How a nanobody meets a phenylalanine-rich patch on a FeoA family protein

Near the start of the target chain, a phenylalanine in a loop sits where several parts of the nanobody converge. It is large, flat and oily, so it favors neighbors that are also nonpolar and that leave it enough room. The target is a FeoA family protein from Fusobacterium, and the sequence shown may be one domain of it.

Target sequence: MYPLYFCKKNKKLIIKEVKGSKNNIEKCVSRGFIPGTEISIQREEGENLVVFLNSSYFILSKELAFFIFVEEVKES

Starting nanobody: QVQLQESGGGLVQPGGSLRLSCAASGRTFSRKVMGWFRQAPGKGREFVASISPSGSITDYTDSVKGRFTISRDNAKNTMYLQMNNLKPEDTATYYCAREPGLSPDADDDDDGHWGQGTQVTVSS

Residues are counted straight along each chain, not by an antibody numbering scheme. All structures and binding changes here come from a computational model that scores predicted interfaces; none has been measured.

The phenylalanine is target Phe6. In the starting model it meets binder Val33 in CDR1, Phe37 in the framework, Ser50 in CDR2, and Ala97 and Pro100 in CDR3. Nearby, target Phe66 and Phe67 form a second oily surface under CDR2, with Lys19 at its edge, where binder Asp59 forms a salt bridge. CDR3 also reaches target Arg43 and Glu44 through binder Leu102. Each round below is compared with the parent sequence, the best design so far.

Round 1 makes the mutation Ile51→Val in CDR2. The isoleucine only grazes target Phe66. The change is predicted to be neutral, so the parent sequence stays as it is. Valine keeps the same light touch, probably because it is just a slightly smaller version of the same greasy side chain.

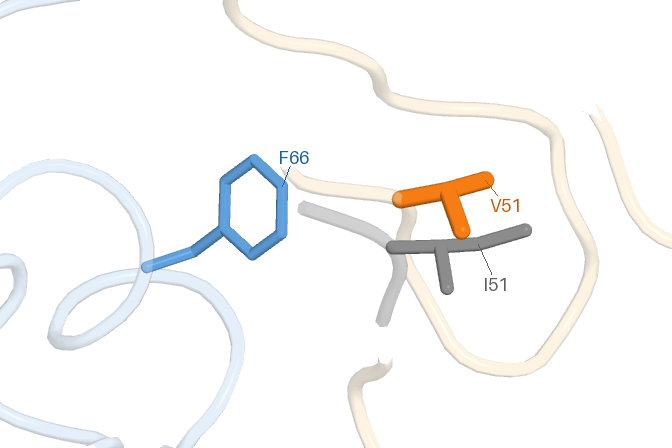
Ile51→Val in the binder, with the old side chain in gray, the new one in orange and target Phe66 in blue. Only one of the repeated predictions is pictured each time, with dashes for its possible hydrogen bonds; the description keeps to bonds found in a majority of the models.

Round 2 turns to CDR3 with Pro104→Gln. The proline has only slight contact with target Lys9. Predicted binding is essentially unchanged, and the parent sequence is kept. Glutamine touches Lys9 just as lightly, so a polar side chain appears to be tolerated at this margin.

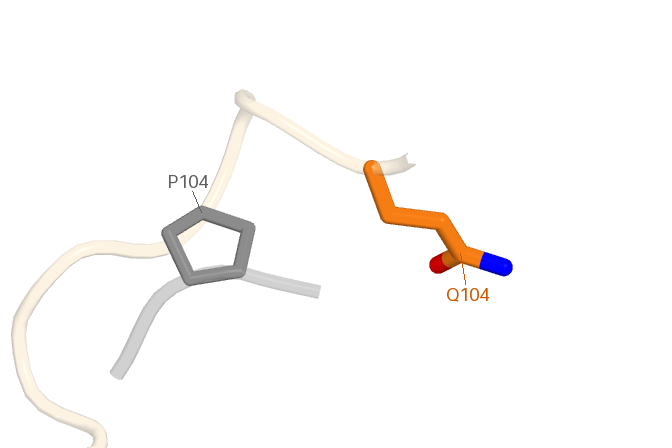
Pro104→Gln, with the old binder laid onto the new pose and no target residue close enough to be drawn.

Round 3 combines three CDR1 mutations: Lys32→Arg + Val33→Ile + Met34→Leu. Lys32 forms a salt bridge with target Glu44 but lies near the like-charged Lys62; Val33 packs against target Tyr5, Phe6 and Phe66; Met34 brushes Phe6. The set is predicted to be neutral and is not carried forward. Arg32 keeps the salt bridge, while Ile33 leans on Tyr5, Lys62 and Phe66. Each new residue resembles the old one in charge or oiliness, which likely explains the small effect.

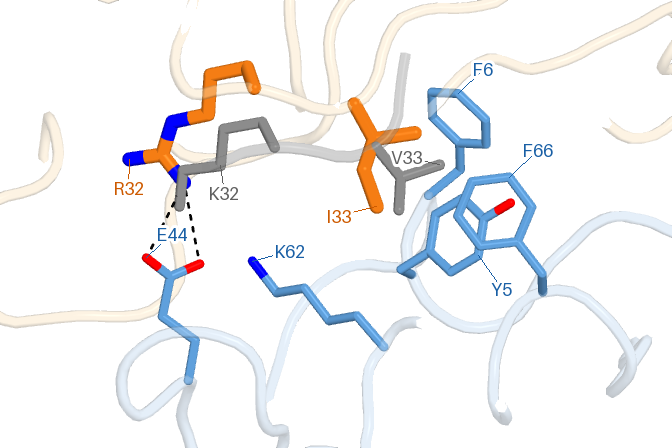
Val33→Ile and Lys32→Arg, shown with target Tyr5, Phe6, Glu44, Lys62 and Phe66.

Round 4 brings together Met34→Ala + Gly35→Trp + Ser56→Asp + Pro104→Gly. Met34 and Gly35 both lie lightly against target Phe6, Ser56 has no lasting contact, and Pro104 grazes Lys9. The combination is predicted to be strongly deleterious, and the parent sequence is retained. The model cannot place this variant with confidence, so there are no new contacts to read. Tryptophan is far bulkier than glycine and may crowd Phe6, but the four mutations are not separated.

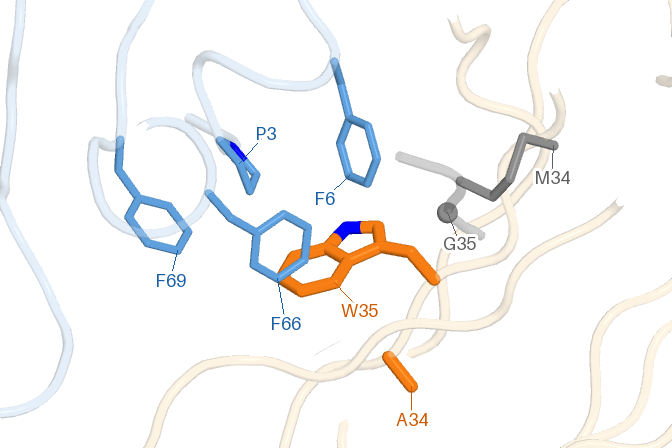
Gly35→Trp and Met34→Ala, shown with target Pro3, Phe6, Phe66 and Phe69.

Round 5 is a single CDR1 mutation, Arg31→His. The arginine makes slight contact with target Lys62. The predicted effect is neutral, and the parent sequence does not change. Histidine touches Lys62 equally lightly, so there seems to be little here to gain or lose.

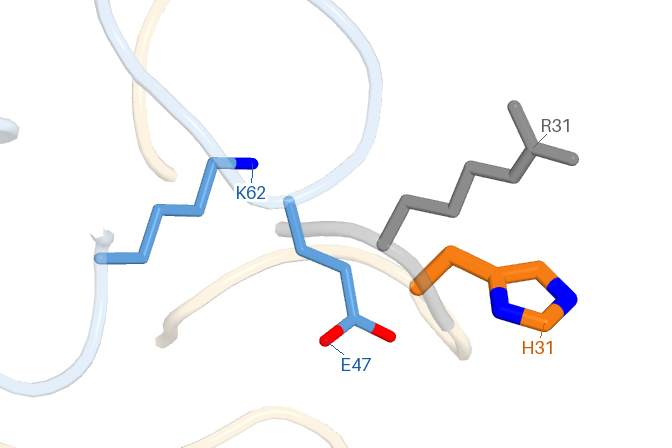
Arg31→His, shown with target Glu47 and Lys62.

Round 6 changes the far end of CDR3 with Asp108→Tyr. The aspartate pairs its charge with target Lys11, and its backbone hydrogen-bonds to Lys8. Even so, predicted binding stays about the same, and the mutation is not adopted. Tyr108 has no lasting contact with the target. The lost salt bridge apparently counts for little in the prediction, though the contacts do not show why.

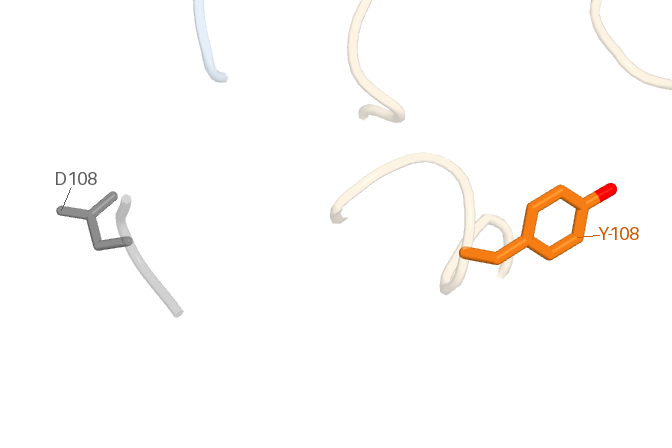
Asp108→Tyr, with the old binder laid onto the new pose and no target residue close enough to be drawn.

Round 7 joins Gly35→Trp + Glu99→Met + Pro100→Phe. Gly35 lies lightly against target Phe6. Glu99 packs on Tyr5 and Lys62, forming a salt bridge with Lys62 while sitting near the like-charged Glu44. Pro100 packs on Phe6 and Lys8. Predicted binding is far weaker, so the parent sequence stands. Again there is no trustworthy placement to interpret. The bulk of Trp35 is a plausible problem, but the loss of Glu99's charge or the larger Phe100 could also contribute.

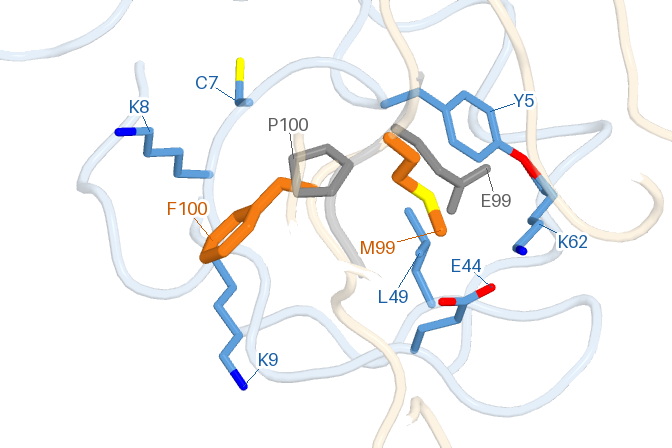
Pro100→Phe and Glu99→Met, with the variant laid onto the parent's pose and target Tyr5, Cys7, Lys8, Lys9, Glu44, Leu49 and Lys62 drawn.

Round 8 tests Ser56→Phe + Thr58→Ser + Leu102→Glu. Ser56 has no steady partner, Thr58 skims target Phe66, and Leu102 packs on Arg43 and Glu44. Together they are predicted to be neutral, and none is carried forward. Phe56 still finds no partner, Ser58 keeps its light touch, and Glu102 only grazes Lys9 and Glu44. The contacts alone do not explain why this weaker contact at 102 carries no predicted cost.

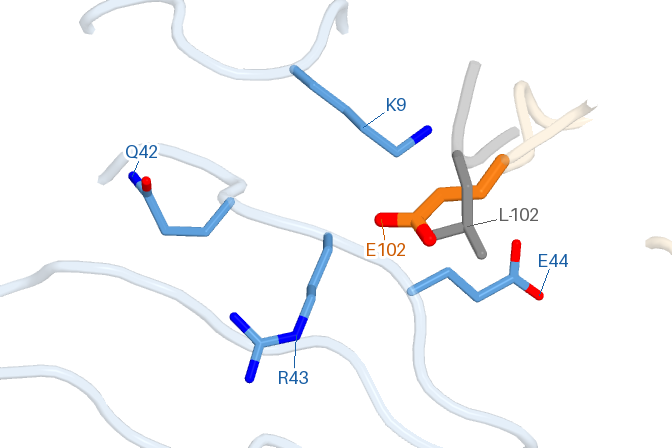
Leu102→Glu, shown with target Lys9, Gln42, Arg43 and Glu44.

Round 9 isolates Thr58→Ile in CDR2. The threonine brushes target Phe66. The mutation makes no real difference to predicted binding, and the parent sequence holds. Ile58 loses even that light touch, which suggests that this position contributes little.

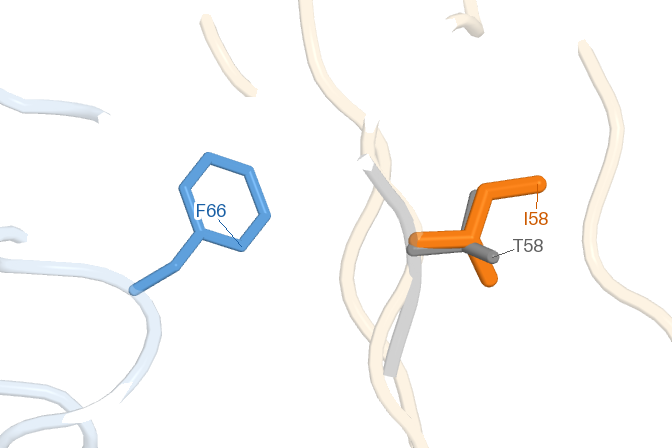
Thr58→Ile, shown with target Phe66.

Round 10 takes Leu102→Glu by itself. As before, the leucine packs on target Arg43 and Glu44. The result is predicted to be neutral, leaving the parent sequence in place. Glu102 still packs on both residues, and its side chain hydrogen-bonds to the backbone of Glu44. It also brings a negative charge near Glu44's own, which may offset the added bond.

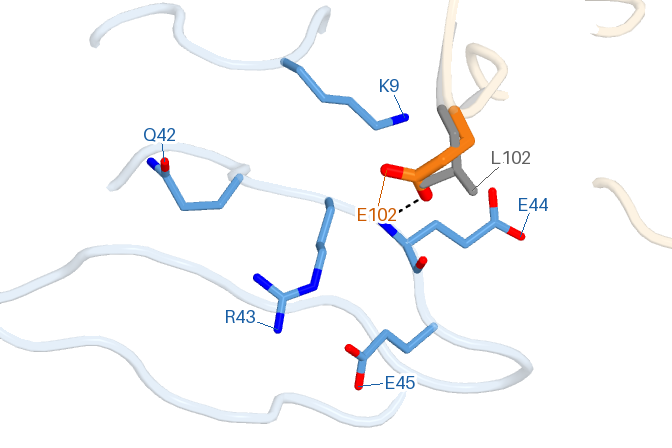
Leu102→Glu as a single mutation, shown with target Lys9, Gln42, Arg43, Glu44 and Glu45.

Round 11 introduces Ile57→Leu + Arg98→Val + Leu102→Tyr. Ile57 packs on target Glu63, Phe66 and Phe67; Arg98 grazes Phe6; Leu102 rests on Arg43 and Glu44. The trio is predicted to be beneficial, and all three mutations enter the parent sequence. Leu57 and Val98 keep their predecessors' contacts. Tyr102 reaches much further, packing on Cys7, Lys9, Ile41, Arg43, Glu44 and Leu49, with side-chain hydrogen bonds to the backbone of Tyr5 and Cys7. A large aromatic residue with a polar tip probably suits this mixed surface, though the round does not isolate it. The salt bridges from Lys32 and Glu99 disappear.

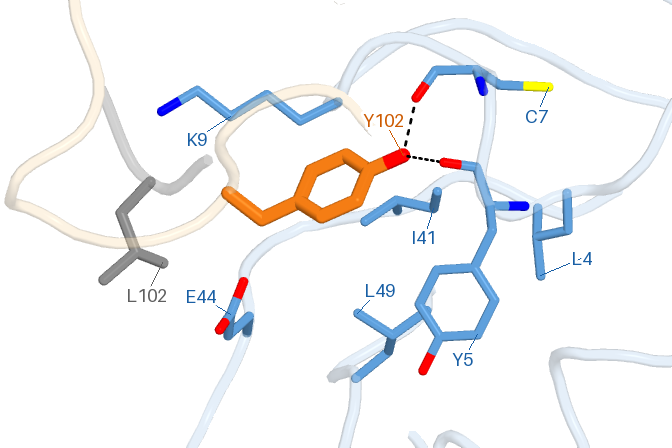
Leu102→Tyr, shown with target Leu4, Tyr5, Cys7, Lys9, Ile41, Glu44 and Leu49.

Round 12 combines Ser52→Arg + Asp59→Asn + Pro100→Lys + Ser103→Ala. Ser52 packs on target Phe66. Asp59 packs on Lys19, Phe66, Phe67 and Phe69 and forms a salt bridge with Lys19. Pro100 packs on Phe6, and Ser103 skims Glu44. The set is predicted to be deleterious, so the parent sequence remains. Asn59 keeps much of the packing but cannot pair charges with Lys19, while Lys100 trades Phe6 for Lys8. The lost charge at 59 may matter, but four changes arrive at once.

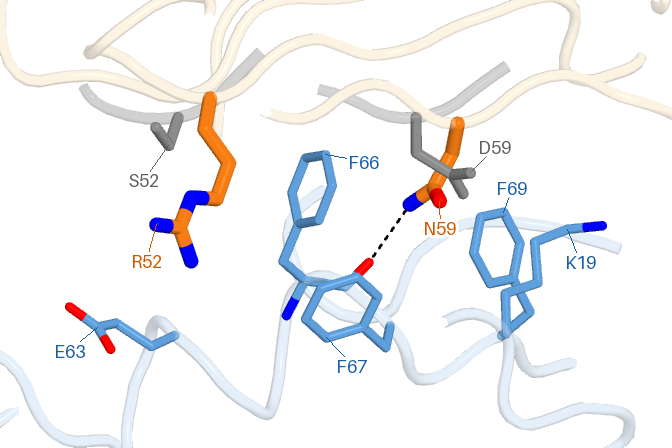
Asp59→Asn and Ser52→Arg, shown with target Lys19, Glu63, Phe66, Phe67 and Phe69.

Round 13 makes one CDR3 mutation, Pro100→Tyr. The proline packs on target Phe6. Predicted binding barely moves, and the tyrosine is not kept. Tyr100 packs on Phe6, Cys7 and Lys8 and forms a backbone-to-backbone hydrogen bond with Tyr5. Elsewhere some contacts appear and others vanish, which may be why the broader reach brings no predicted gain.

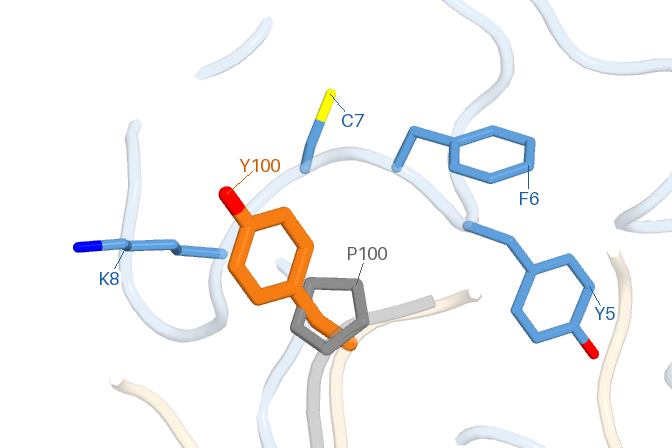
Pro100→Tyr, shown with target Tyr5, Phe6, Cys7 and Lys8.

Round 14 assembles Lys32→Arg + Val98→Arg + Glu99→Gly + Pro100→Tyr. Lys32 now has no steady partner, Val98 grazes target Phe6, Glu99 packs on Tyr5 close to the like-charged Glu44, and Pro100 packs on Phe6. Predicted binding is stronger, and all four mutations join the parent sequence, with 98 back to its starting arginine. Tyr100 makes the same contacts as in the previous round, while Arg32 and Arg98 add no firm ones. Since Tyr100 alone was neutral, removing Glu99's negative charge from beside Glu44 may help, though that is not tested separately.

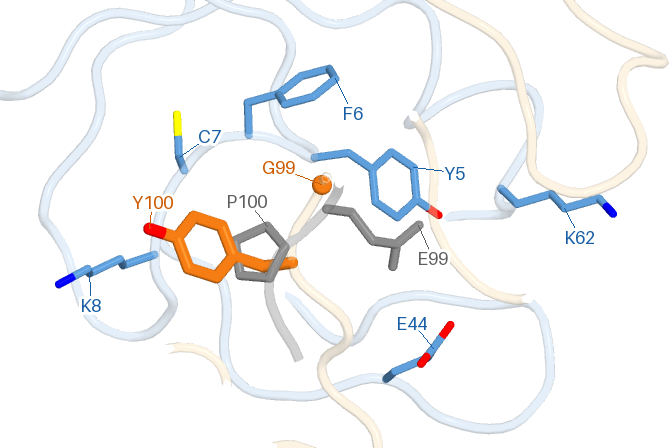
Pro100→Tyr and Glu99→Gly, shown with target Tyr5, Phe6, Cys7, Lys8, Glu44 and Lys62.

Round 15 returns to CDR1 with Gly35→Ala alone. The glycine has only light contact with target Phe6. The predicted effect is positive, and Ala35 enters the parent sequence. Alanine now packs on Phe6. One small nonpolar methyl group probably gives the ring a better neighbor without taking up much space.

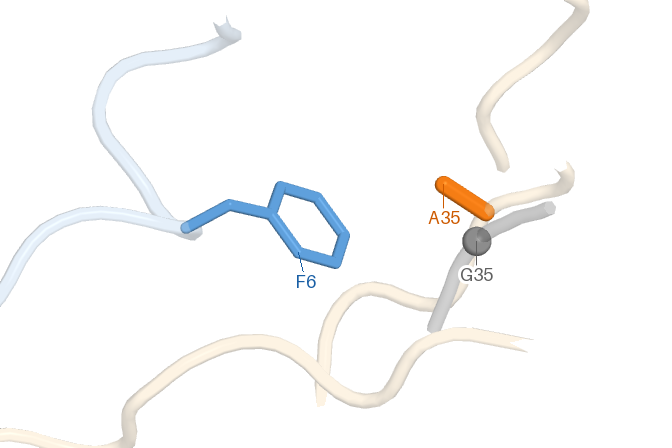
Gly35→Ala, shown with target Phe6.

Round 16 gathers Val33→Ile + Ser52→Glu + Asp59→Lys + Gly101→Asp. Val33 packs on target Tyr5, Phe6 and Phe66; Ser52 on Phe66; Asp59 on Lys19, Phe66 and Phe67, with its salt bridge to Lys19; Gly101 skims Glu44. Predicted binding is far weaker, and the parent sequence is unchanged. Ile33 and Glu52 keep the old packing. Lys59, however, sets a positive charge against Lys19, and Asp101 sets a negative one near Glu44. These like charges are a reasonable suspect, though the shares cannot be divided.

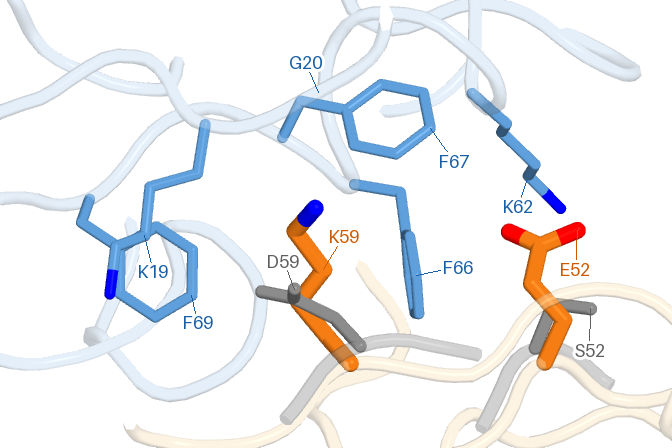
Asp59→Lys and Ser52→Glu, shown with target Lys19, Gly20, Lys62, Phe66, Phe67 and Phe69.

Round 17 tries Ser50→Thr + Leu57→Val + Arg98→Asn + Gly99→Thr. Ser50 packs on target Phe66, Leu57 on Glu63, Phe66 and Phe67, while Arg98 grazes Phe6 and Gly99 grazes Tyr5 and Phe6. The group is predicted to be severely deleterious, and the parent sequence stays. The model offers no reliable pose. The shorter Val57 may fill less of the space over the phenylalanines, but the contacts cannot confirm it or single out one mutation.

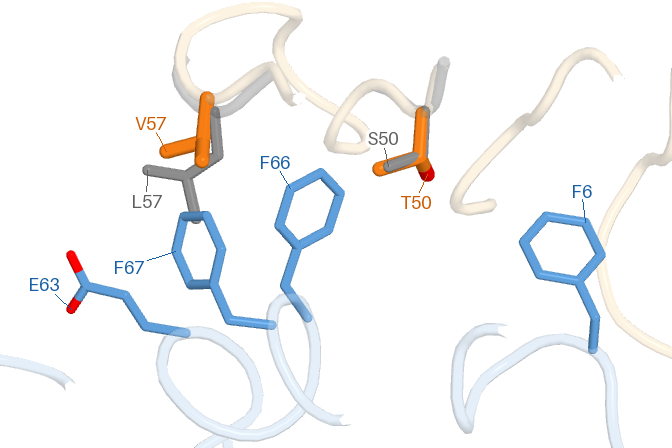
Leu57→Val and Ser50→Thr, with the variant laid onto the parent's pose and target Phe6, Glu63, Phe66 and Phe67 drawn.

The best design is therefore the parent sequence set in round 15. It differs from the start by Lys32→Arg, Gly35→Ala, Ile57→Leu, Glu99→Gly, Pro100→Tyr and Leu102→Tyr, and its predicted binding is far stronger than the starting design's.

Best design: QVQLQESGGGLVQPGGSLRLSCAASGRTFSRRVMAWFRQAPGKGREFVASISPSGSLTDYTDSVKGRFTISRDNAKNTMYLQMNNLKPEDTATYYCARGYGYSPDADDDDDGHWGQGTQVTVSS

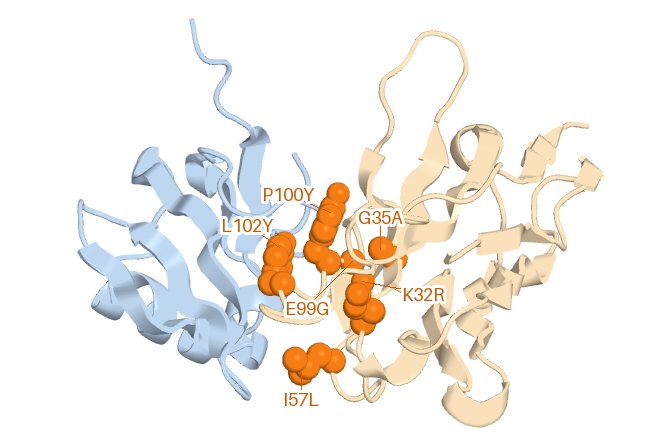
The whole complex, with the target in pale blue, the binder in pale orange and the side chains that differ from the start as orange spheres.

What does this target want from a binder? Around target Phe6, the predictions favor compact, nonpolar neighbors: valine at 33 and alanine at 35. Ala35 is the clearest lesson, because it was tested alone; tryptophan there appears only in two strongly unfavorable combinations. Over Phe66 and Phe67, leucine or isoleucine at 57 fits, while valine is doubtful. Serines at 50 and 52 pack on Phe66, and every replacement tried there came in an unfavorable set.

At 59, an aspartate facing target Lys19 is the safer choice, since both asparagine and lysine appear only in losing combinations. In CDR3, tyrosine at 102 offers broad packing and hydrogen bonds to the target's backbone, and it arrived with a predicted gain, though not alone. Tyrosine at 100 is acceptable but neutral by itself, and glycine at 99 is promising but unisolated. It seems wise to avoid bulk at 35, positive charge beside Lys19 and extra negative charge near Glu44, although glutamate at 102 was tolerated. Positions 31, 51, 58, 104 and 108 each accepted a single mutation with little predicted change, so they leave more freedom than the core.